The target is the bacterial acyl-CoA thioester hydrolase YbgC.

Target sequence: MVSMRPVSGELRDGAHHLPVRVYYEDTDAGGVLYHAGHIRFFERGRTEFLRAIGINQSKLNAAATEDRILFVVRKMTIEYLKPALLDDLLDVVTEVYDIAGPRITLKQELRREGEAIATADVLVISIGGNFRPVKLPQEMVDLMWSAGA

Starting minibinder sequence: MKLTDEQKIEIGKKIMKRFVEEDEDLRKSEAIEYILDGNLLWIILEDKNGKQYIIDINEAALQ

The two are predicted to dock like this:
Amino acid sequence: MVSMRPVSGELRDGAHHLPVRVYYEDTDAGGVLYHAGHIRFFERGRTEFLRAIGINQSKLNAAATEDRILFVVRKMTIEYLKPALLDDLLDVVTEVYDIAGPRITLKQELRREGEAIATADVLVISIGGNFRPVKLPQEMVDLMWSAGA
Amino acid sequence: MKLTDEQKIEIGKKIMKRFVEEDEDLRKSEAIEYILDGNLLWIILEDKNGKQYIIDINEAALQ
Repeated sequence: MVSMRPVSGELRDGAHHLPVRVYYEDTDAGGVLYHAGHIRFFERGRTEFLRAIGINQSKLNAAATEDRILFVVRKMTIEYLKPALLDDLLDVVTEVYDIAGPRITLKQELRREGEAIATADVLVISIGGNFRPVKLPQEMVDLMWSAGA
Repeated sequence: MKLTDEQKIEIGKKIMKRFVEEDEDLRKSEAIEYILDGNLLWIILEDKNGKQYIIDINEAALQ
């Protein structure tokens, strides 16, 4: 029997891993992945990490106002180490670094054959329906840390 | 009623203002680019040393 998991990636070795292919839409005229593509791939990695640990953003967004939670990136920095090209298969690696109240710090990498081509430090904030920071519920904190075990 | 691209950017600027007030790196930076990618808004800021920061806001936060 073959286990199928291509669209959500997988949790392994304390991090989430999502395969992404560089397509024409992700490249500049020279066939090189441009910064909007990096940002998009990192966002996909975060989304599939949450799905893999049982957190569904569309359900959180649809909840009643007092229970509604949104995740926004308040500050992200990217280090661009090496270019990526059309047809490259990359691994988006996502790891929880710290959680403090509404603040979630993630470390992300884009890897090609195990080699980092870009890294990111990501500060995510959980926000309620009134656009104020809200503490990440304890069950979500537990889910995020359990992925690191 | 569906928001226009311009409306999404204006809401994003208001959200950015709140984040900027609470972060020293962002306070020292200027927004240099706004990228709409479907229902996501990315705001790229740059400080005087050329270091860049990104704010990533989904459509739900823009409404």

All structures and effects described here are computed predictions, not experimental measurements.

## Variant 1: positions 25 and 52

Problem: The binder's Asp25 forms a salt bridge with target Lys75, while its Gln52 grazes target Met76 and Thr77. What follows from changing aspartate 25 to arginine and glutamine 52 to serine?

Solution: The variant ranks far lower than the starting design and has no reliable pose. Arginine may repel the lysine that aspartate attracted, although the two substitutions cannot be judged separately.

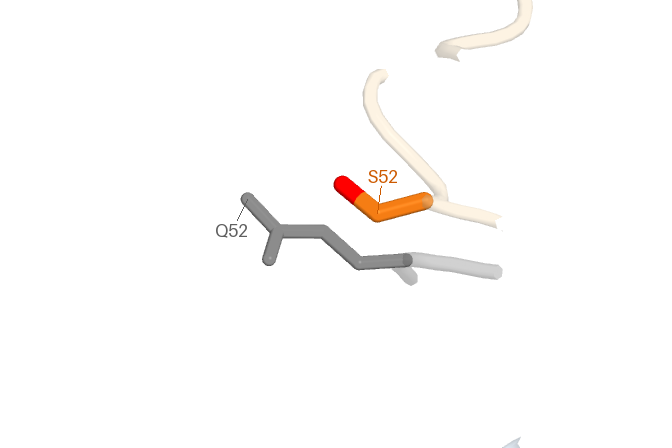
Glutamine 52 to serine, with no target residue near enough to draw; close-ups show old side chains gray, new ones orange and target residues blue. Only one of the repeated predictions is pictured each time, with dashes for its possible hydrogen bonds; the text follows the consensus of the predictions, so the two can differ.

## Variant 2: positions 53 and 55

Problem: On the binder's third strand, Tyr53 rests against target Lys75 and Thr77, and Ile55 brushes target Val73 and Arg74. How does changing tyrosine 53 to arginine and isoleucine 55 to leucine fare?

Solution: The calculation strongly disfavors the pair and cannot place the binder with confidence. Replacing an aromatic ring with a positive charge beside Lys75 is a plausible cause, though leucine may contribute.

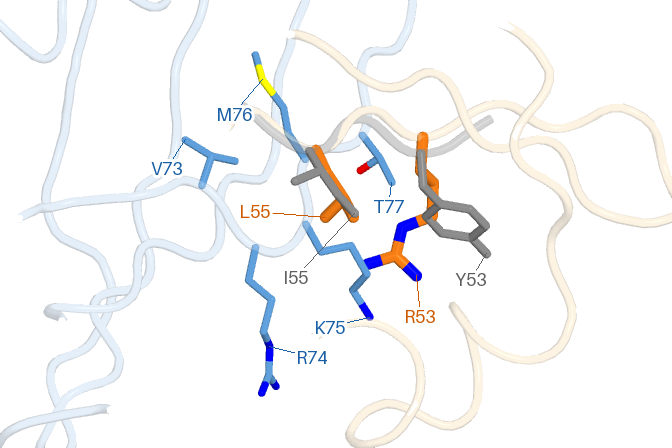
Tyrosine 53 to arginine and isoleucine 55 to leucine, overlaid on the earlier pose beside target Val73 through Thr77.

## Variant 3: position 45

Problem: Leu45, on the binder's second strand, has no lasting target contact. Does leucine 45 to methionine matter?

Solution: The ranking hardly moves, and the starting design stays. Methionine also makes no lasting contact. Elsewhere, the binder's Glu33, Leu40 and Tyr53 lose touch with target His35, Glu43 and Thr77, respectively, at no apparent cost.

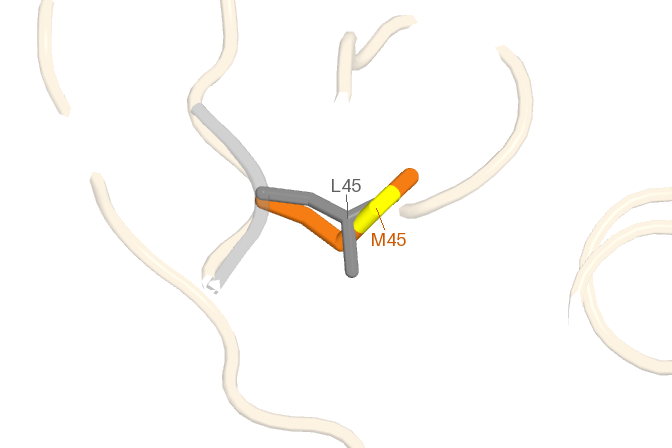
Leucine 45 to methionine, with no target residue within drawing range.

## Variant 4: position 36

Problem: The binder's Leu36, on the first strand, makes no consistent contact with the target. What does leucine 36 to valine do?

Solution: This variant ranks higher and becomes the best design so far. Valine makes no consistent contact either, so the interface offers no explanation. Its branched side chain generally suits strands and may steady the binder's fold.

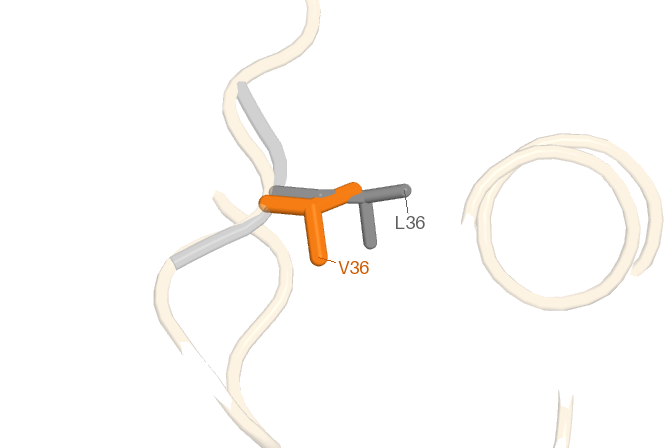
Leucine 36 to valine, with no target residue near enough to show.

## Variant 5: positions 26 and 35

Problem: Leu26, in the binder's second helix, lies against target Lys75, and its Ile35 lightly touches target His35 and Ala36. What happens on changing leucine 26 to asparagine and isoleucine 35 to valine?

Solution: The variant is predicted to bind much worse, and its placement is uncertain. Short, polar asparagine may cover the lysine's hydrocarbon stem poorly, but valine could share the blame.

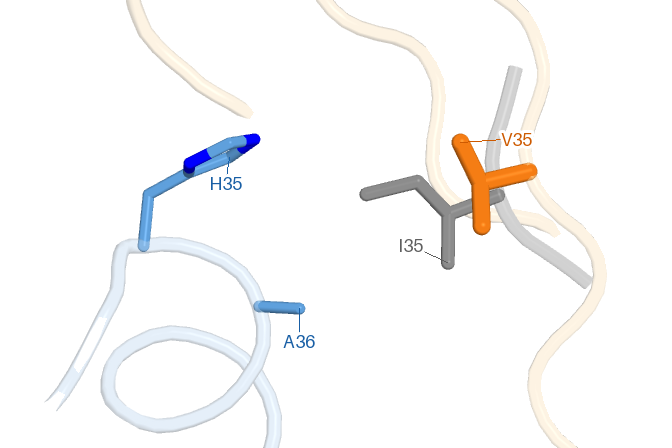
Isoleucine 35 to valine, overlaid on the earlier pose near target His35 and Ala36.

## Variant 6: position 56

Problem: The binder's Asp56, on the third strand, forms a salt bridge with target Arg46 and meets target Val73 through packing and a backbone hydrogen bond. How does aspartate 56 to glutamate compare?

Solution: The substitution is expected to enhance affinity and joins Val36 in the best design so far. Glutamate keeps those interactions and also packs against target Glu43. Its extra methylene probably fills more space while letting the charge reach Arg46.

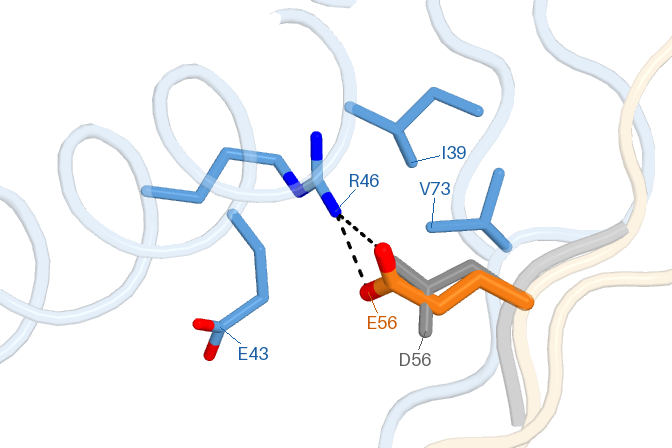
Aspartate 56 to glutamate among target Ile39, Glu43, Arg46 and Val73.

## Variant 7: positions 26 and 54

Problem: The binder's Leu26 contacts target Lys75. Its Ile54 nestles against target Ile39, Met76 and Ile78, with a backbone hydrogen bond to Met76. What comes of leucine 26 to methionine with isoleucine 54 to leucine?

Solution: The pair ranks about level with the best design so far and is not kept. Methionine still covers Lys75, and leucine retains everything except the Ile78 contact. Both positions seem to tolerate a similar nonpolar side chain.

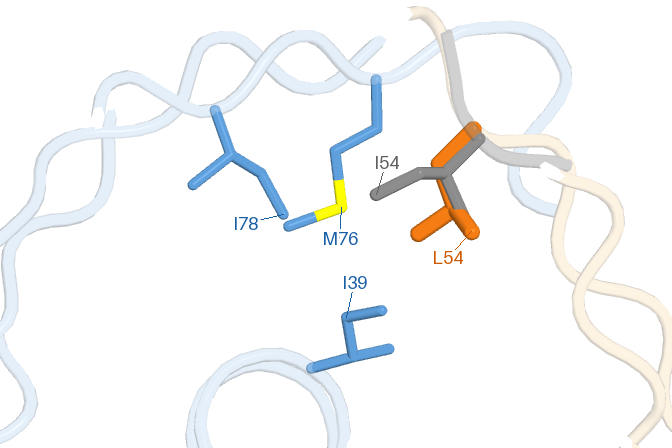
Isoleucine 54 to leucine beside target Ile39, Met76 and Ile78.

## Variant 8: positions 46 and 61

Problem: The binder's Glu46, on the second strand, has no stable target contact, while its loop residue Ala61 skims target Leu70, Val72 and Phe131. What is the effect of glutamate 46 to glutamine with alanine 61 to valine?

Solution: The calculation favors the variant, and both substitutions are carried forward. Gln46 still does not engage the target, whereas Val61 packs against Leu70, Ile127 and Phe131. Fuller coverage of this hydrophobic patch is the likely reason, though valine is not tested alone.

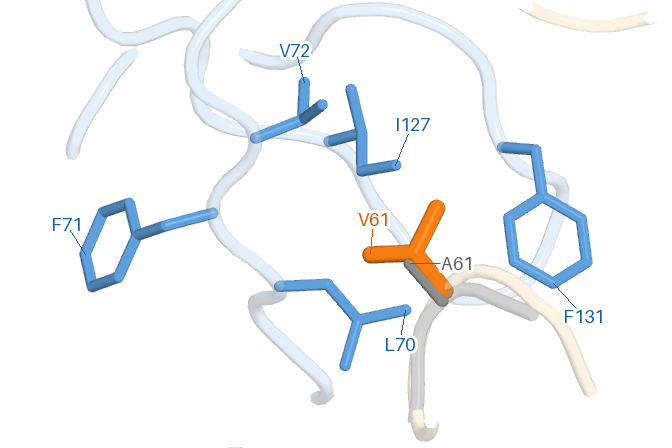
Alanine 61 to valine near target Leu70, Phe71, Val72, Ile127 and Phe131.

## Variant 9: positions 26 and 60

Problem: The binder's Leu26 leans on target Lys75, and its loop residue Ala60 grazes target Asn61, Arg68, Leu70 and Phe131. Where does leucine 26 to tyrosine with alanine 60 to isoleucine rank?

Solution: It falls far below the best design so far, with no dependable pose. A rigid ring at 26 or a branched hydrophobic group at 60 may fit poorly, and the pair does not reveal which.

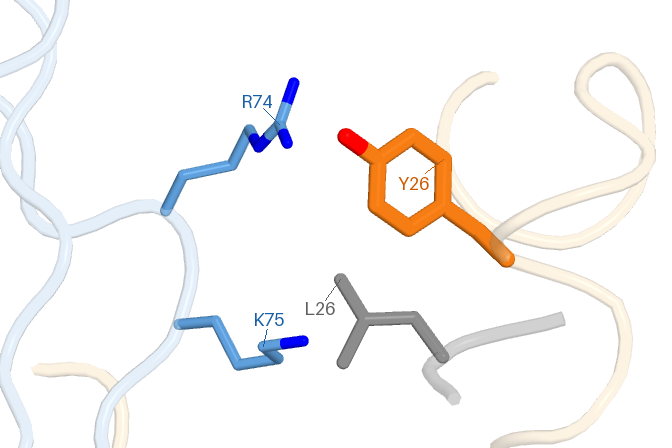
Leucine 26 to tyrosine, overlaid on the earlier pose near target Arg74 and Lys75.

## Variant 10: position 60

Problem: The binder's Ala60 only skims target Asn61, Arg68, Leu70 and Phe131. What does alanine 60 to aspartate bring?

Solution: Predicted binding is essentially unchanged, so alanine stays. Aspartate packs against Asn61 and forms a hydrogen bond with it. That bond may merely repay the cost of drawing a charged group away from water.

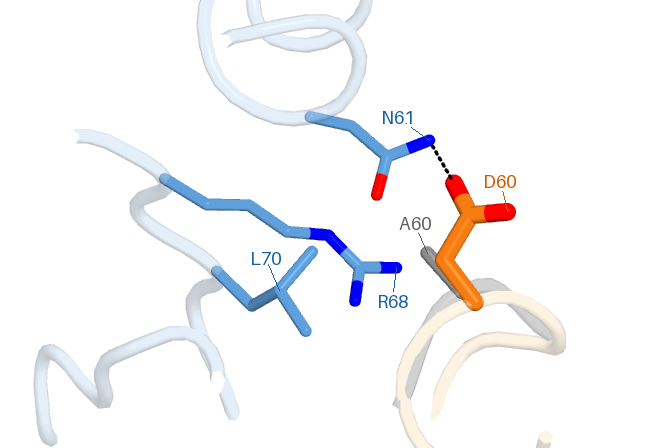
Alanine 60 to aspartate near target Asn61, Arg68 and Leu70.

## Variant 11: positions 18 and 47

Problem: Arg18, in the binder's first helix, brushes target Phe131, and Asp47, on its second strand, has no lasting target contact. How does arginine 18 to isoleucine with aspartate 47 to alanine fare?

Solution: The variant ranks far worse and yields no trustworthy pose. Such sparse contacts do not explain this, and one or both substitutions may instead disturb the binder's fold.

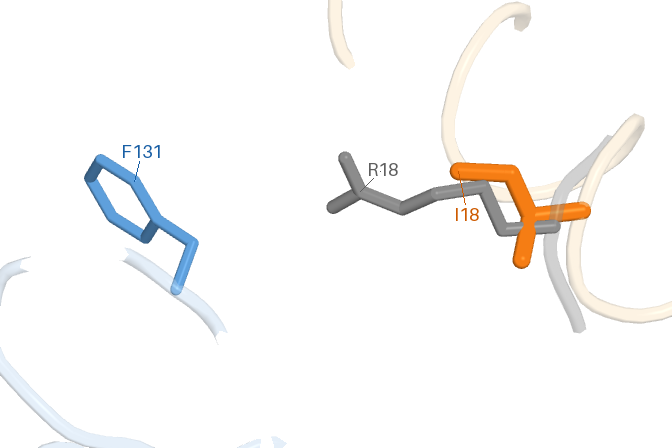
Arginine 18 to isoleucine, overlaid on the earlier pose beside target Phe131.

## Variant 12: position 55

Problem: The binder's Ile55 makes glancing contact with target Val73 and Arg74. What follows from isoleucine 55 to tryptophan?

Solution: The substitution is expected to reduce affinity. Tryptophan packs against target Val72 and Arg74, and the binder's Val61 and Leu26 gain contacts with those residues, respectively. However, the binder's Phe19 leaves Val72, its Glu56 leaves target Glu43, and its Asn58 loses a hydrogen bond to the backbone of target Phe71. The large ring seems to make room by displacing its neighbors.

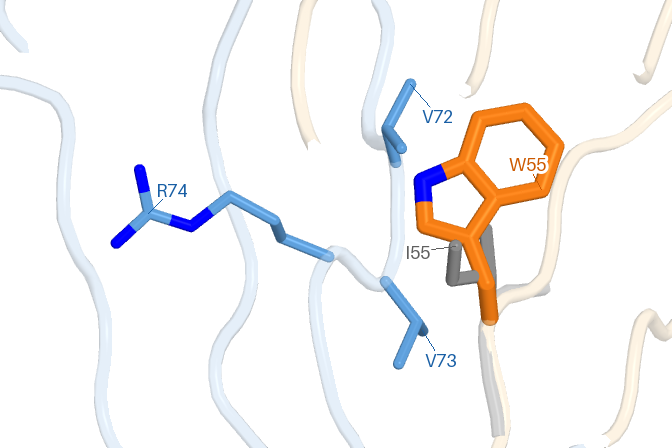
Isoleucine 55 to tryptophan beside target Val72, Val73 and Arg74.

## Variant 13: position 56

Problem: The binder's Glu56 forms a salt bridge with target Arg46, packs against target Glu43 and Val73, and shares a backbone hydrogen bond with Val73. What does glutamate 56 to tyrosine do?

Solution: The ranking drops sharply, and no convincing pose emerges. Tyrosine cannot form the salt bridge, and its ring may also crowd the site.

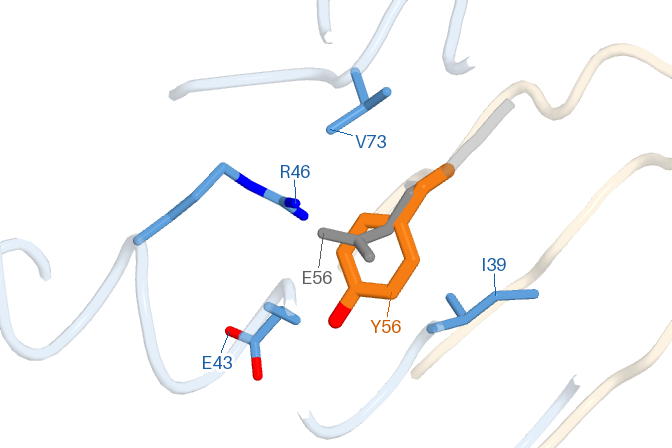
Glutamate 56 to tyrosine among target Ile39, Glu43, Arg46 and Val73.

## Variant 14: position 56

Problem: The binder retains Glu56, in contact with target Glu43, Arg46 and Val73. How does glutamate 56 to phenylalanine compare?

Solution: It is predicted to bind far worse than the best design so far. Phenylalanine preserves the packing and backbone bond but loses the salt bridge. The binder's Glu33 and Leu40 also lose their respective contacts with target His35 and Glu43. Together, the variants at 56 suggest that packing cannot replace a negative charge facing Arg46.

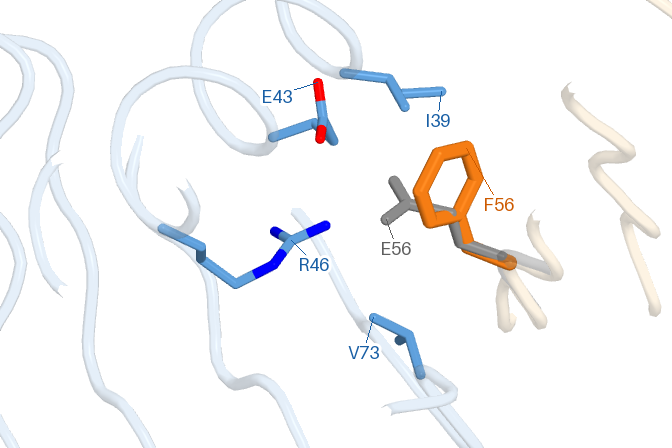
Glutamate 56 to phenylalanine among target Ile39, Glu43, Arg46 and Val73.

## Variant 15: position 54

Problem: The binder's Ile54 sits against target Ile39, Met76 and Ile78, with a backbone bond to Met76. What is the effect of isoleucine 54 to lysine?

Solution: The calculation heavily disfavors it. Lysine keeps the backbone bond and touches Ile39 and Ile78, but stops packing against Met76, while the binder's Trp42 loses target Ala36. Since leucine was tolerated in variant 7, the likely cost is placing a charge in nonpolar surroundings.

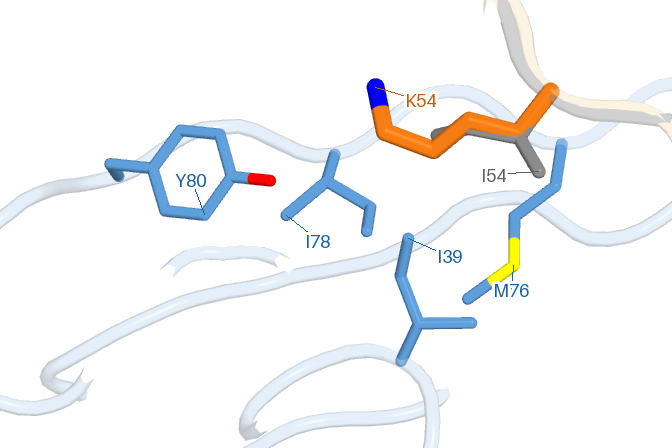
Isoleucine 54 to lysine near target Ile39, Met76, Ile78 and Tyr80.

## Variant 16: position 63

Problem: Gln63, at the binder's C-terminus, lightly touches target Phe131. Does glutamine 63 to valine matter?

Solution: The variant ranks lower. Valine makes no consistent target contact, so it may just leave a hydrophobic group exposed, though the faint contact lost explains little.

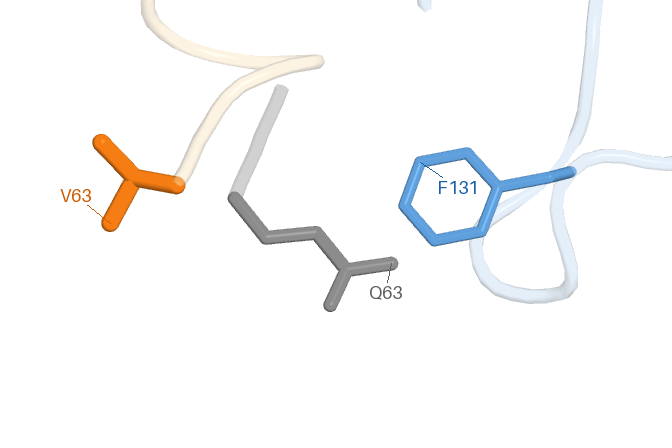
Glutamine 63 to valine near target Phe131.

## Variant 17: position 18

Problem: The binder's Arg18 just reaches target Phe131. What comes of arginine 18 to glutamine?

Solution: The calculation shows no real preference, and arginine stays. Glutamine has no lasting target contact, suggesting that the touch on Phe131 is dispensable and that its loss alone would not explain variant 11.

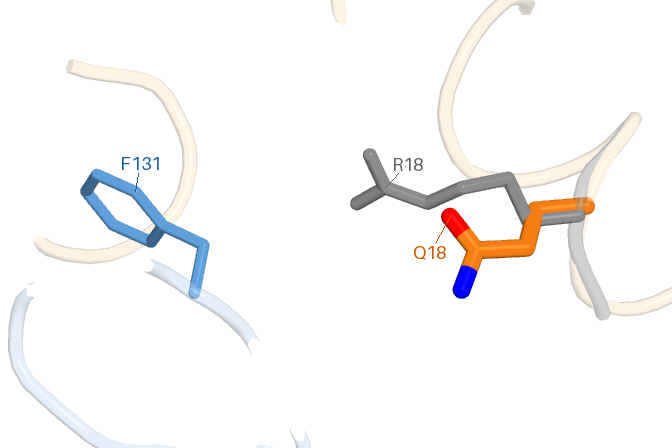
Arginine 18 to glutamine near target Phe131.

## Variant 18: positions 11 and 39

Problem: Neither Ile11, in the binder's first helix, nor its loop residue Asn39 holds a contact with the target. How does isoleucine 11 to arginine with asparagine 39 to aspartate fare?

Solution: The pair ranks better, and both substitutions are kept. Neither new residue engages the target, and the binder's Glu56 now lies close to the like-charged target Glu43. These contacts do not explain the gain, which may arise within the binder itself.

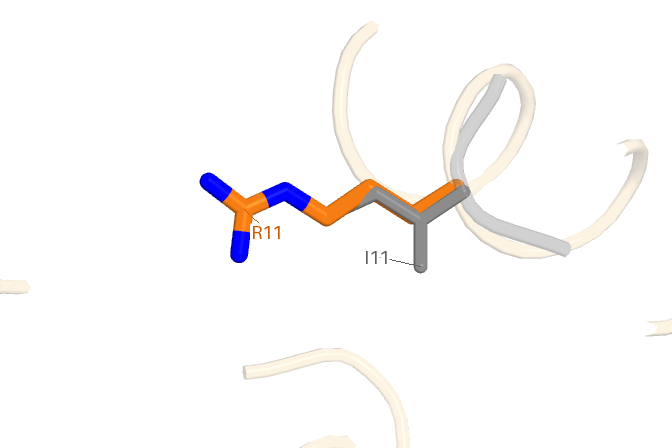
Isoleucine 11 to arginine, with no target residue close enough to appear.

## What the target wants

Variant 18 is the best design overall, carrying Arg11, Val36, Asp39, Gln46, Glu56 and Val61. It ranks far higher than the starting design, and its interface is predicted with confidence.

Final sequence: MKLTDEQKIERGKKIMKRFVEEDEDLRKSEAIEYIVDGDLLWIILQDKNGKQYIIEINEAVLQ

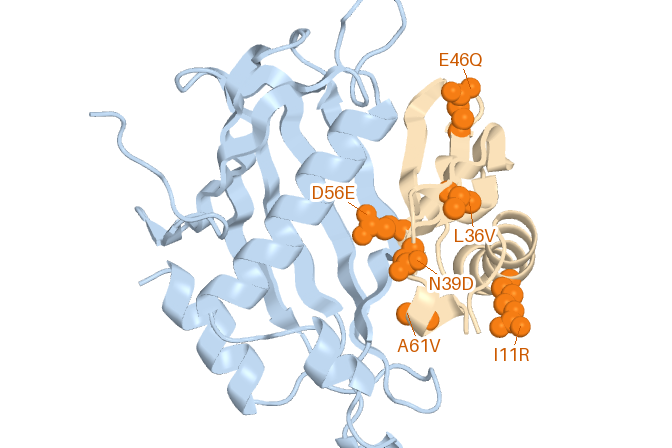
The final complex, with the target pale blue, the binder pale orange and side chains that differ from the start as orange spheres.

The predictions favor a binder whose third strand pairs with the target's edge, with binder residues 54, 56 and 58 hydrogen bonding to the backbone of target Met76, Val73 and Phe71, respectively. Position 54 suits an aliphatic side chain against target Ile39 and Ile78. Position 56 suits an acid facing target Arg46, preferably glutamate.

Around this strand, the favored design sets acidic residues against the target's positive charges: Glu22 against Arg74, Asp23 and Asp25 against Lys75, and Asp37 against Arg40. Most of these are not varied. Packing comes from the binder's Phe19 and Ile57 at target Val72, Leu26 and Tyr53 at Lys75, Trp42 at Ala36, Ile39 and Arg40, and Val61 at Leu70 and Ile127.

The calculations argue against lysine at binder position 54, tryptophan at 55, aromatic rings at 56 and valine at 63. Less certainly, they discourage positive charges near target Lys75 and straying from leucine or methionine at binder position 26. Added contacts do not always improve the ranking, while some substitutions away from the interface do.